# A minibinder against a Myxococcota PDZ domain-containing protein

The target is a PDZ domain-containing protein from Myxococcota.

Target sequence: MSKIDASVITTWRIARRVTLAAIVVAGTMSTAAAVSQRMAQHPCQATAAQTINYYTYSGIGVELTQDGNDFVVSRVFPGTPADGMLYPGAVLLSVDGESPENIADWTRHIRGSAGTYVELEVAYPCSGHDKVLIERSVVQLAY

Starting binder sequence: SEKEERLNKAIAELFKQYFELAPVFVVAMKNPSPASAGLLERAINAFEAVEKVVENGTKEEFIEEARELVSLGNQLRDMLI

Co-folded model of the target and the binder:
């Protein structure tokens, strides 16, 4: 059995710190808001600096989940190409004429170069099928 | 040894994949949804399992737990289209 060496321990601590530091910054935003409110009562007010990081990808701005054999839109992120074109509860039937069998393949077909188009066939409960053409863009999710 | 080289290469690859997935974990943790809650719970458990193995485990055990963590990160990433 191969013992964990110092390089693995050190690298994991860095990986953990990067992840937890990002979460802690979000937690301190509530604390920073409280500090900013108190500082607003003093003449030497400093503008609260917020660090905003982004997870960035090229796609349409939808959260997709699998419900049994169905691939369902669970969320549409505001200001993205899908906003106003897809709604939560939409069942994805095909992408560019193909019907992937798992979420990873759906993602691979729908993500793509910004400025290109993807055609989705969707079904809504109590509504018929619909086809939508959505322009891919750079999607940024703040964290 | 040849075995040790294989283990070190696997560990290096898993760290590379983890660093690419770290923002996905953070976004998911900060923006939970009913759809991601189960994966998030499993991801937190996998994170803790890796932590425990780093303290008291072997390279083989680390690889096993880190593969699960990376797999969950890929699943969370693949929800975002």

All structures and outcomes described here come from computational models of the complex, and none has been measured.

## The helical contacts and adjoining loop

The first variant combines the binder swaps V50M and M79L. V50 rests against target W12, while M79 touches target E63 and forms a backbone hydrogen bond with target L64. The prediction is essentially level, so the starting design stays. M50 still meets W12, and L79 keeps the backbone bond while trading E63 for target I103, suggesting that these hydrophobic replacements offer comparable packing.

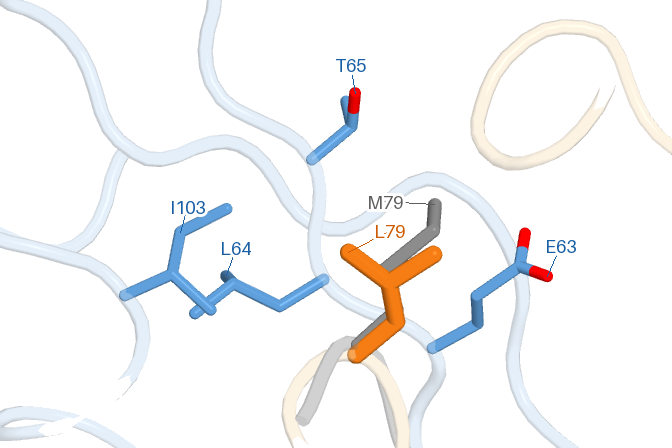
Binder M79L near target E63, L64, T65 and I103, with the old side chain gray, the new one orange and target residues blue. These views use one predicted model apiece and draw its polar contacts as dashes; the text follows the consensus of the predictions, so the two can differ.

A22M replaces a small residue in the binder's first helix that only grazes target T19. The variant comes out ahead in the prediction and becomes the best design so far. M22 lies against target V18 and T19, so the longer side chain probably spans a gap between the helices that alanine leaves open.

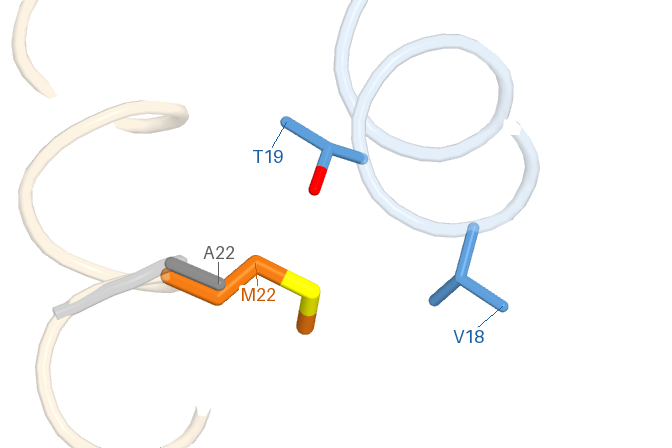
Binder A22M beside target V18 and T19.

S33D alters a binder loop serine that hydrogen-bonds to target E63 and touches target R75. The modelled interface deteriorates, and serine stays. Aspartate gains a salt bridge to R75 and a hydrogen bond to target S74, but it also sits close to the negatively charged E63. That repulsion plausibly outweighs the new attractions.

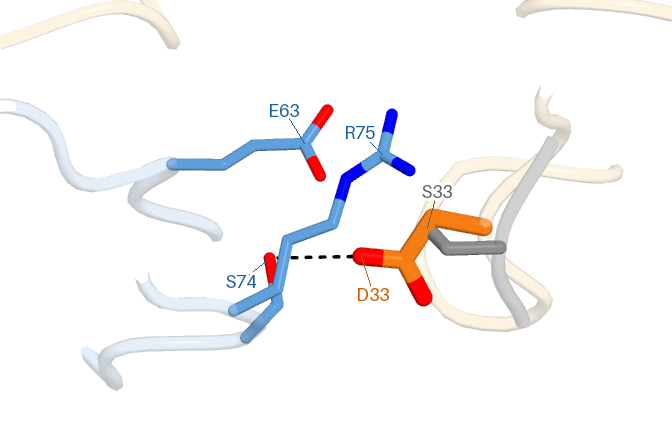
Binder S33D with target E63, S74 and R75.

In the binder's third helix, F62E replaces a ring that contacts target V8. This variant is inferior by the score and is set aside. E62 merely brushes target W12, and binder F15 also loses V8. A charged side chain seems a poor substitute in this hydrophobic cluster.

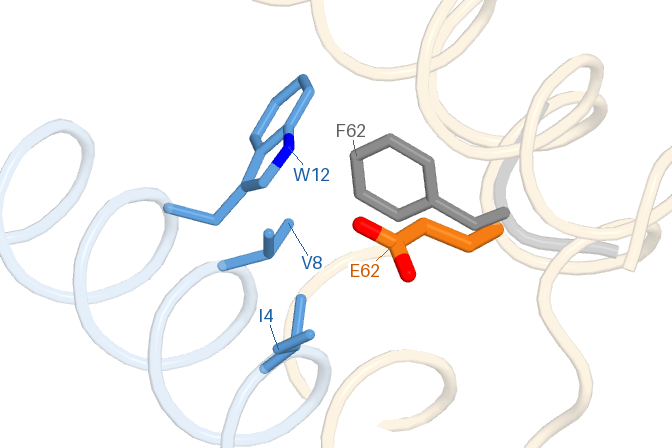
Binder F62E near target I4, V8 and W12.

The next variant pairs M22K with I81V. Binder M22 contacts target V18 and T19. I81, the binder's C-terminal residue, sits among target I60, V62, L64, T107 and I110, with its backbone bonded to target Y57, I60, G61 and V62. The variant ties in silico with the best design so far and is not kept. K22 reaches target A15, V18 and T19 only lightly, while V81 loses side-chain contact with I60 but retains the backbone bonds. Lysine's long chain may partly stand in for methionine.

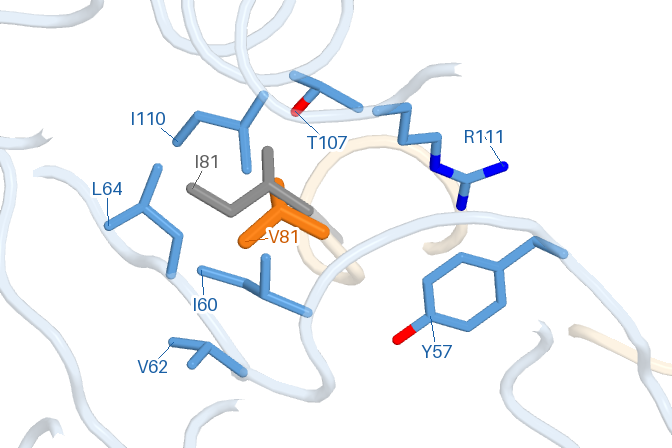
Binder I81V among target I60, V62, L64, T107 and I110.

Y18H is then combined with S33D. Binder Y18 lies against target A15 and hydrogen-bonds to target T19, while S33 engages target E63 and R75. The pair falls far behind in the prediction and is dropped. H18 loses the hydrogen bond and only skims target W12 and A15, and D33 again approaches E63, now without its salt bridge. Since S33D alone costs less, losing the tyrosine's reach probably adds to the penalty.

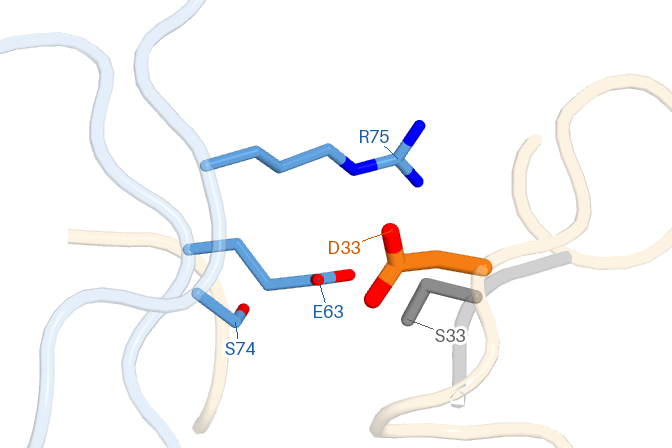
Binder S33D beside target E63, S74 and R75.

I11K and K30F both alter the binder's first helix. I11 touches target V8, whereas K30 contacts target I23 and Y143 and donates a hydrogen bond to the backbone of target A22. The variant is expected to be a weaker binder, and neither swap is retained. K11 keeps V8 and adds a salt bridge to target D5. F30 meets target I23, A26 and G27 but gives up Y143 and the hydrogen bond. Those losses may matter, although neither swap is tested alone.

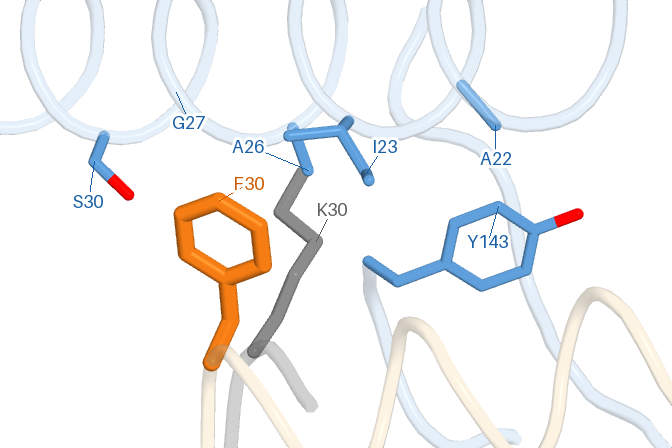
Binder K30F near target A22, I23, A26, G27 and Y143.

## The C-terminal tail and its pocket

I81V now appears alone, shortening the binder residue enclosed by target I60, V62, L64, T107 and I110. The modelled interface holds steady, and isoleucine stays. Valine gives up side-chain contact with I60 but preserves the other packing and the backbone bonds, which apparently suffice. This also suggests that M22K was roughly neutral in the earlier pair.

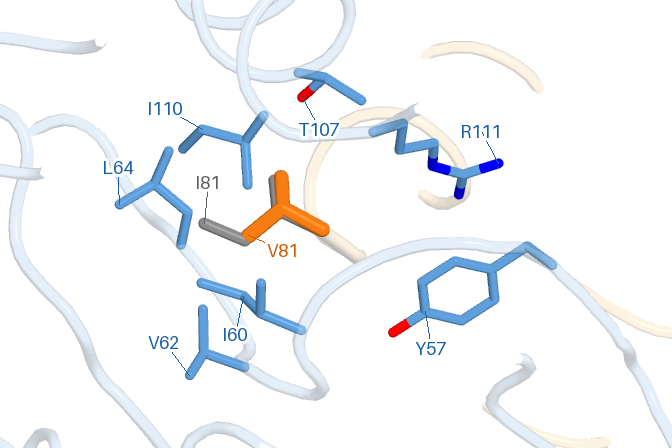
Binder I81V with target Y57, I60, V62, L64 and I110.

I81Q puts a polar amide in place of the same pocket-bound isoleucine. It underperforms in silico and is discarded. Q81 forms hydrogen bonds to target T107, but loses the backbone bonds to target Y57 and G61 and the packing against I60. The likely costs are burying a polar group in a largely hydrophobic pocket and disturbing the anchoring of the terminus.

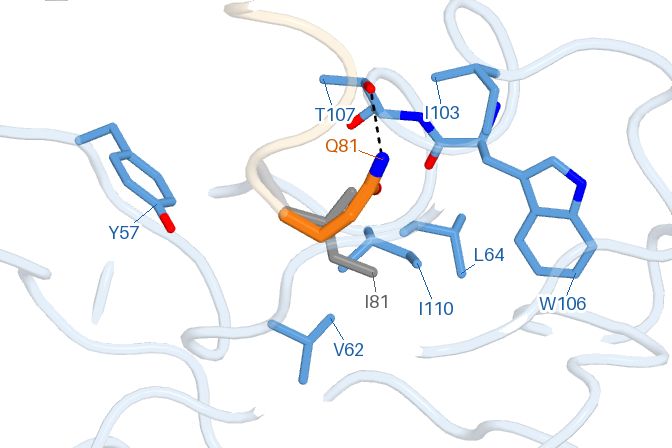
Binder I81Q among target Y57, V62, L64, T107 and I110.

L80Q changes the neighboring binder leucine, which nestles among target Y55, Y57, F77 and L141. The variant comes out behind in the prediction, so leucine remains. Glutamine keeps the backbone bond to target R111, but its side chain retains only Y57. This aromatic-rich patch appears to need a nonpolar partner.

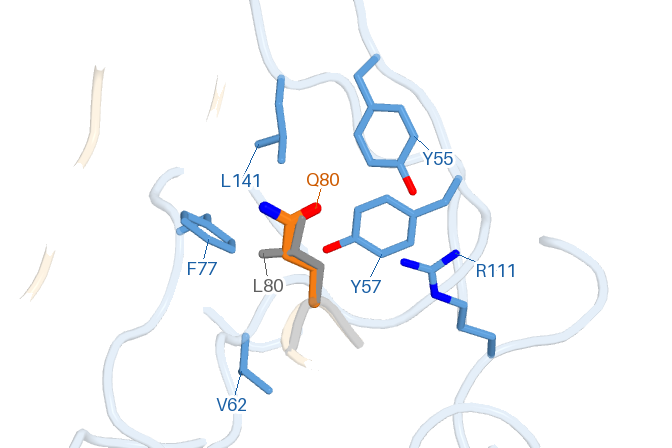
Binder L80Q near target Y55, Y57, F77, R111 and L141.

R77E reverses the charge of a residue in the binder's third helix whose contact is a backbone hydrogen bond to target R111. The modelled interface improves, and R77E joins A22M in the best design so far. E77 keeps that bond and now both touches and hydrogen-bonds to target Y55. This added contact is a plausible cause, and a negative charge may also be better suited to the vicinity of R111.

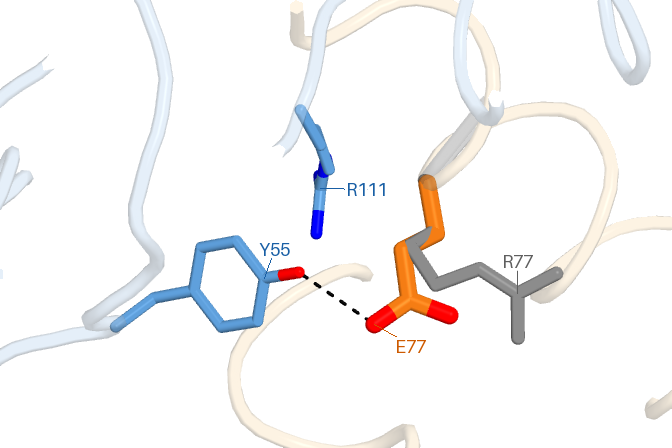
Binder R77E beside target Y55 and R111.

## The target's N-terminal helix and the tail pocket

I11Y and V53F introduce aromatic rings where binder I11 contacts target V8 and binder V53 grazes target I4. The variant is inferior by the score and is not carried forward. Neither ring finds a new partner, while binder E4 loses its hydrogen bond to target S2 and binder M22 loses target V18. The extra bulk may shift the helices, though the responsible swap is unclear.

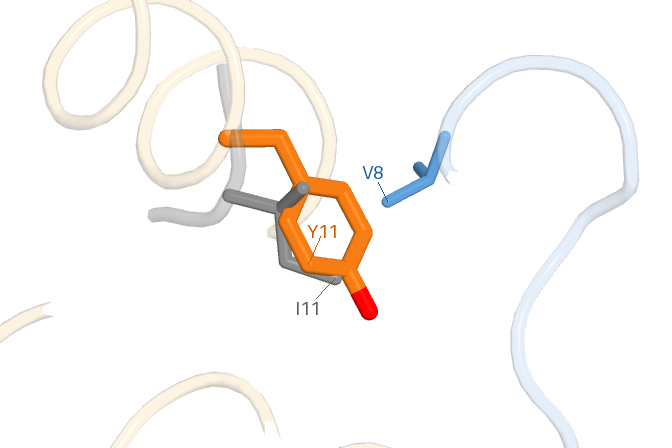
Binder I11Y next to target V8.

E51Q neutralizes a glutamate in the binder's second helix that hydrogen-bonds to target W12 and lies against target R16 in a salt bridge. The result is expected to be a weaker binder, so glutamate stays. Q51 hydrogen-bonds to both residues but loses the salt bridge and the packing with R16, which neutral hydrogen bonding apparently cannot replace.

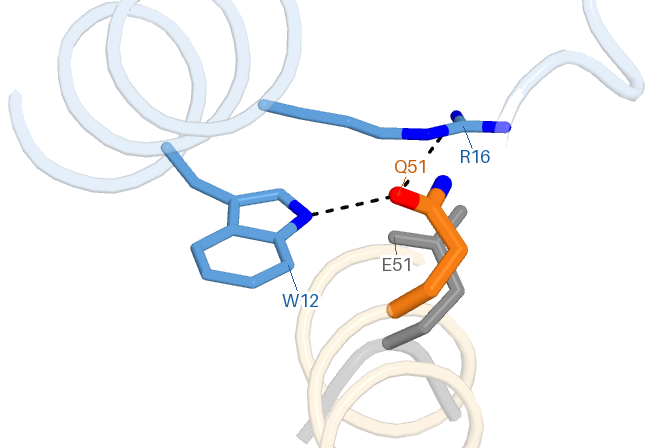
Binder E51Q with target W12 and R16.

A35Y and E55W enlarge residues at opposite ends of that binder helix. A35 touches target T65, and E55 has no consistent partner in the best design so far. The pair underperforms in silico and is dropped. Y35 adds target S74 and W55 reaches target I9 and R13, but packing is lost between binder M22, E51 and L69 and target V18, R16 and W12, respectively. The new contacts may come at the expense of more useful ones.

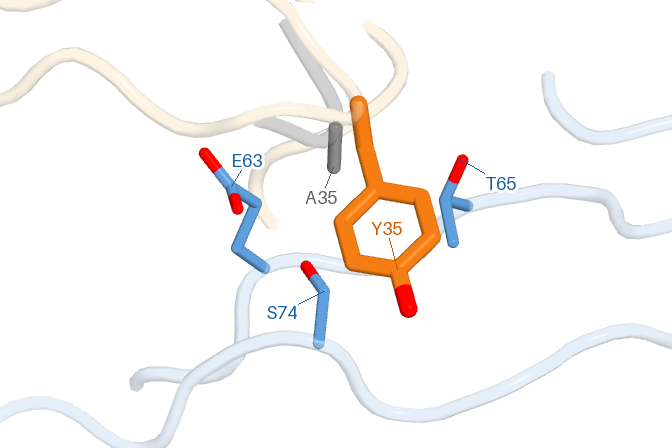
Binder A35Y near target E63, T65 and S74.

I81V is tried with E77 in place, again trimming the isoleucine held by target I60, V62, L64, T107 and I110. The prediction shows no clear difference, and the best design so far stands. As before, only the packing against I60 disappears, consistent with a pocket that accepts either branched side chain.

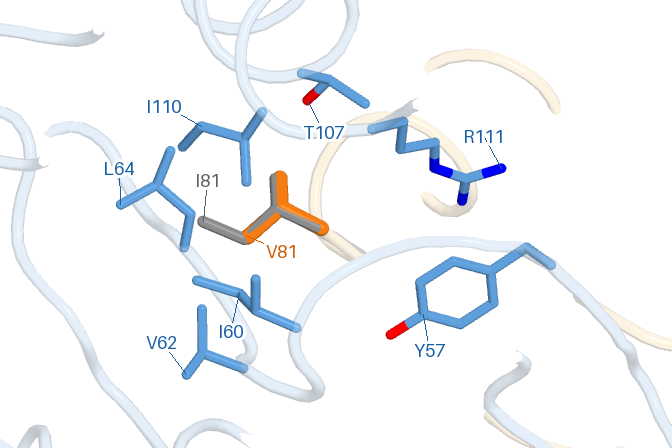
Binder I81V amid target I60, V62, L64, T107 and I110.

E51D shortens the binder glutamate that engages target W12 and R16 while keeping its charge. The modelled interface deteriorates, and the swap is rejected. D51 retains the hydrogen bond, packing and salt bridge, so the contacts do not explain the result. Taken with E51Q, it suggests that length matters as well as charge.

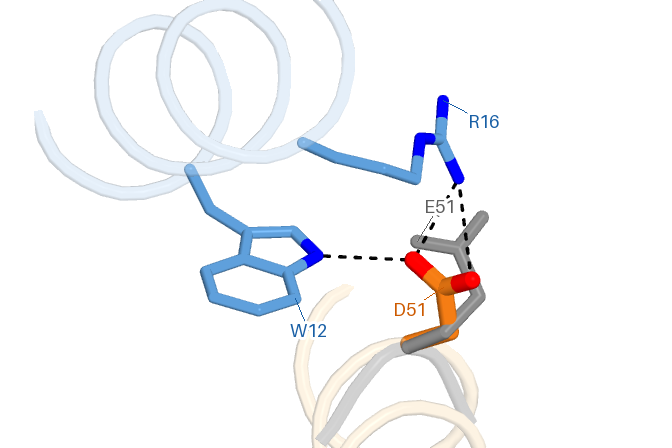
Binder E51D beside target W12 and R16.

T58V and D78K come together. Binder T58, in a loop, touches target M1, while binder D78 contacts target A104 and bonds through its backbone to target T107. The variant comes out behind in the prediction and is set aside. These contacts persist, with V58 adding target S2 and K78 leaning on T107, so they offer no explanation. A positive charge near target R111 could be unfavorable, but neither swap is isolated.

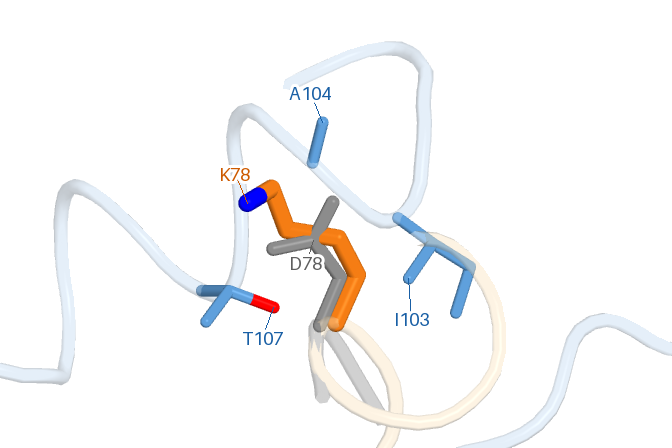
Binder D78K near target I103, A104 and T107.

M29V is paired with I81V. Binder M29, in the first helix, touches target I23, and I81 occupies the pocket lined by target I60, V62, L64, T107 and I110. This variant outperforms the best design so far in silico, and both swaps are kept. V29 still meets I23, while V81 again loses its packing against I60. Because I81V alone is neutral, the gain probably comes from M29V, by itself or in combination. The contacts do not show why, though a compact valine may fit with less loss of flexibility.

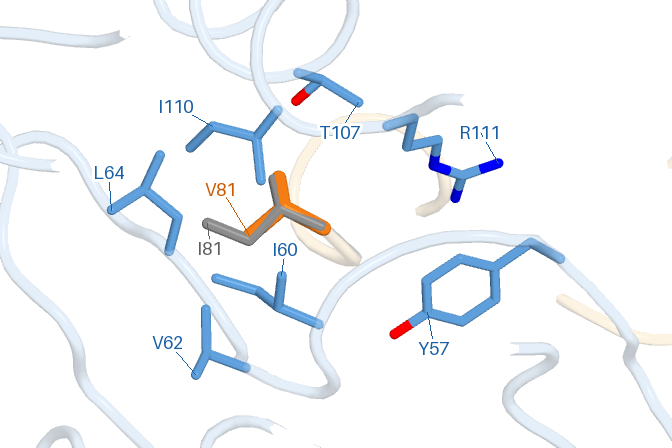
Binder I81V with target Y57, I60, V62, L64, T107 and I110.

## What the interface asks of a binder

The best design overall carries A22M, M29V, R77E and I81V. It is far superior to the start by the score, and its interface is predicted with confidence.

Final binder sequence: SEKEERLNKAIAELFKQYFELMPVFVVAVKNPSPASAGLLERAINAFEAVEKVVENGTKEEFIEEARELVSLGNQLEDMLV

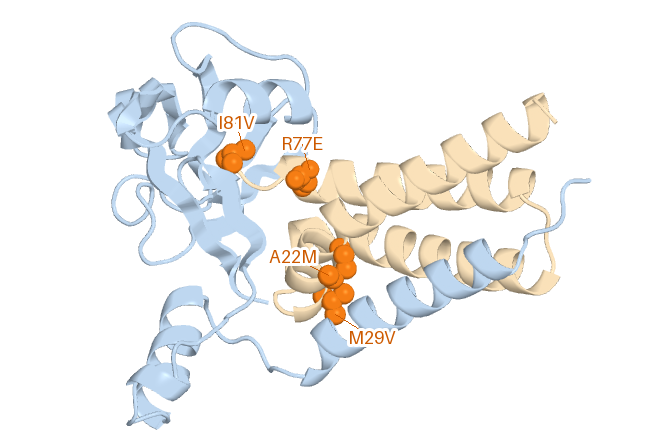
The final complex, with the target pale blue, the binder pale orange and side chains that differ from the start as orange spheres.

The predictions favor a binder that anchors its C-terminus through backbone hydrogen bonds to target Y57, I60, G61, V62 and L64. Binder position 81 suits isoleucine or valine, position 80 a leucine against the aromatic patch, and position 77 a glutamate that reaches target Y55.

Along the target's N-terminal helix, they favor binder F62 against target V8, tyrosine at binder position 18, a side chain longer than alanine at 22 and probably a compact valine at 29. At binder position 51, facing target W12 and R16, glutamate is preferred to both its neutral and its shorter counterpart. Serine suits position 33, beside target E63.

The models disfavor glutamine at binder positions 80 and 81 and an acidic residue at 33 or 62. Paired swaps that add bulky aromatic rings also fare worse, even when they create contacts, so a new contact is best weighed against the packing and hydrogen bonds it displaces.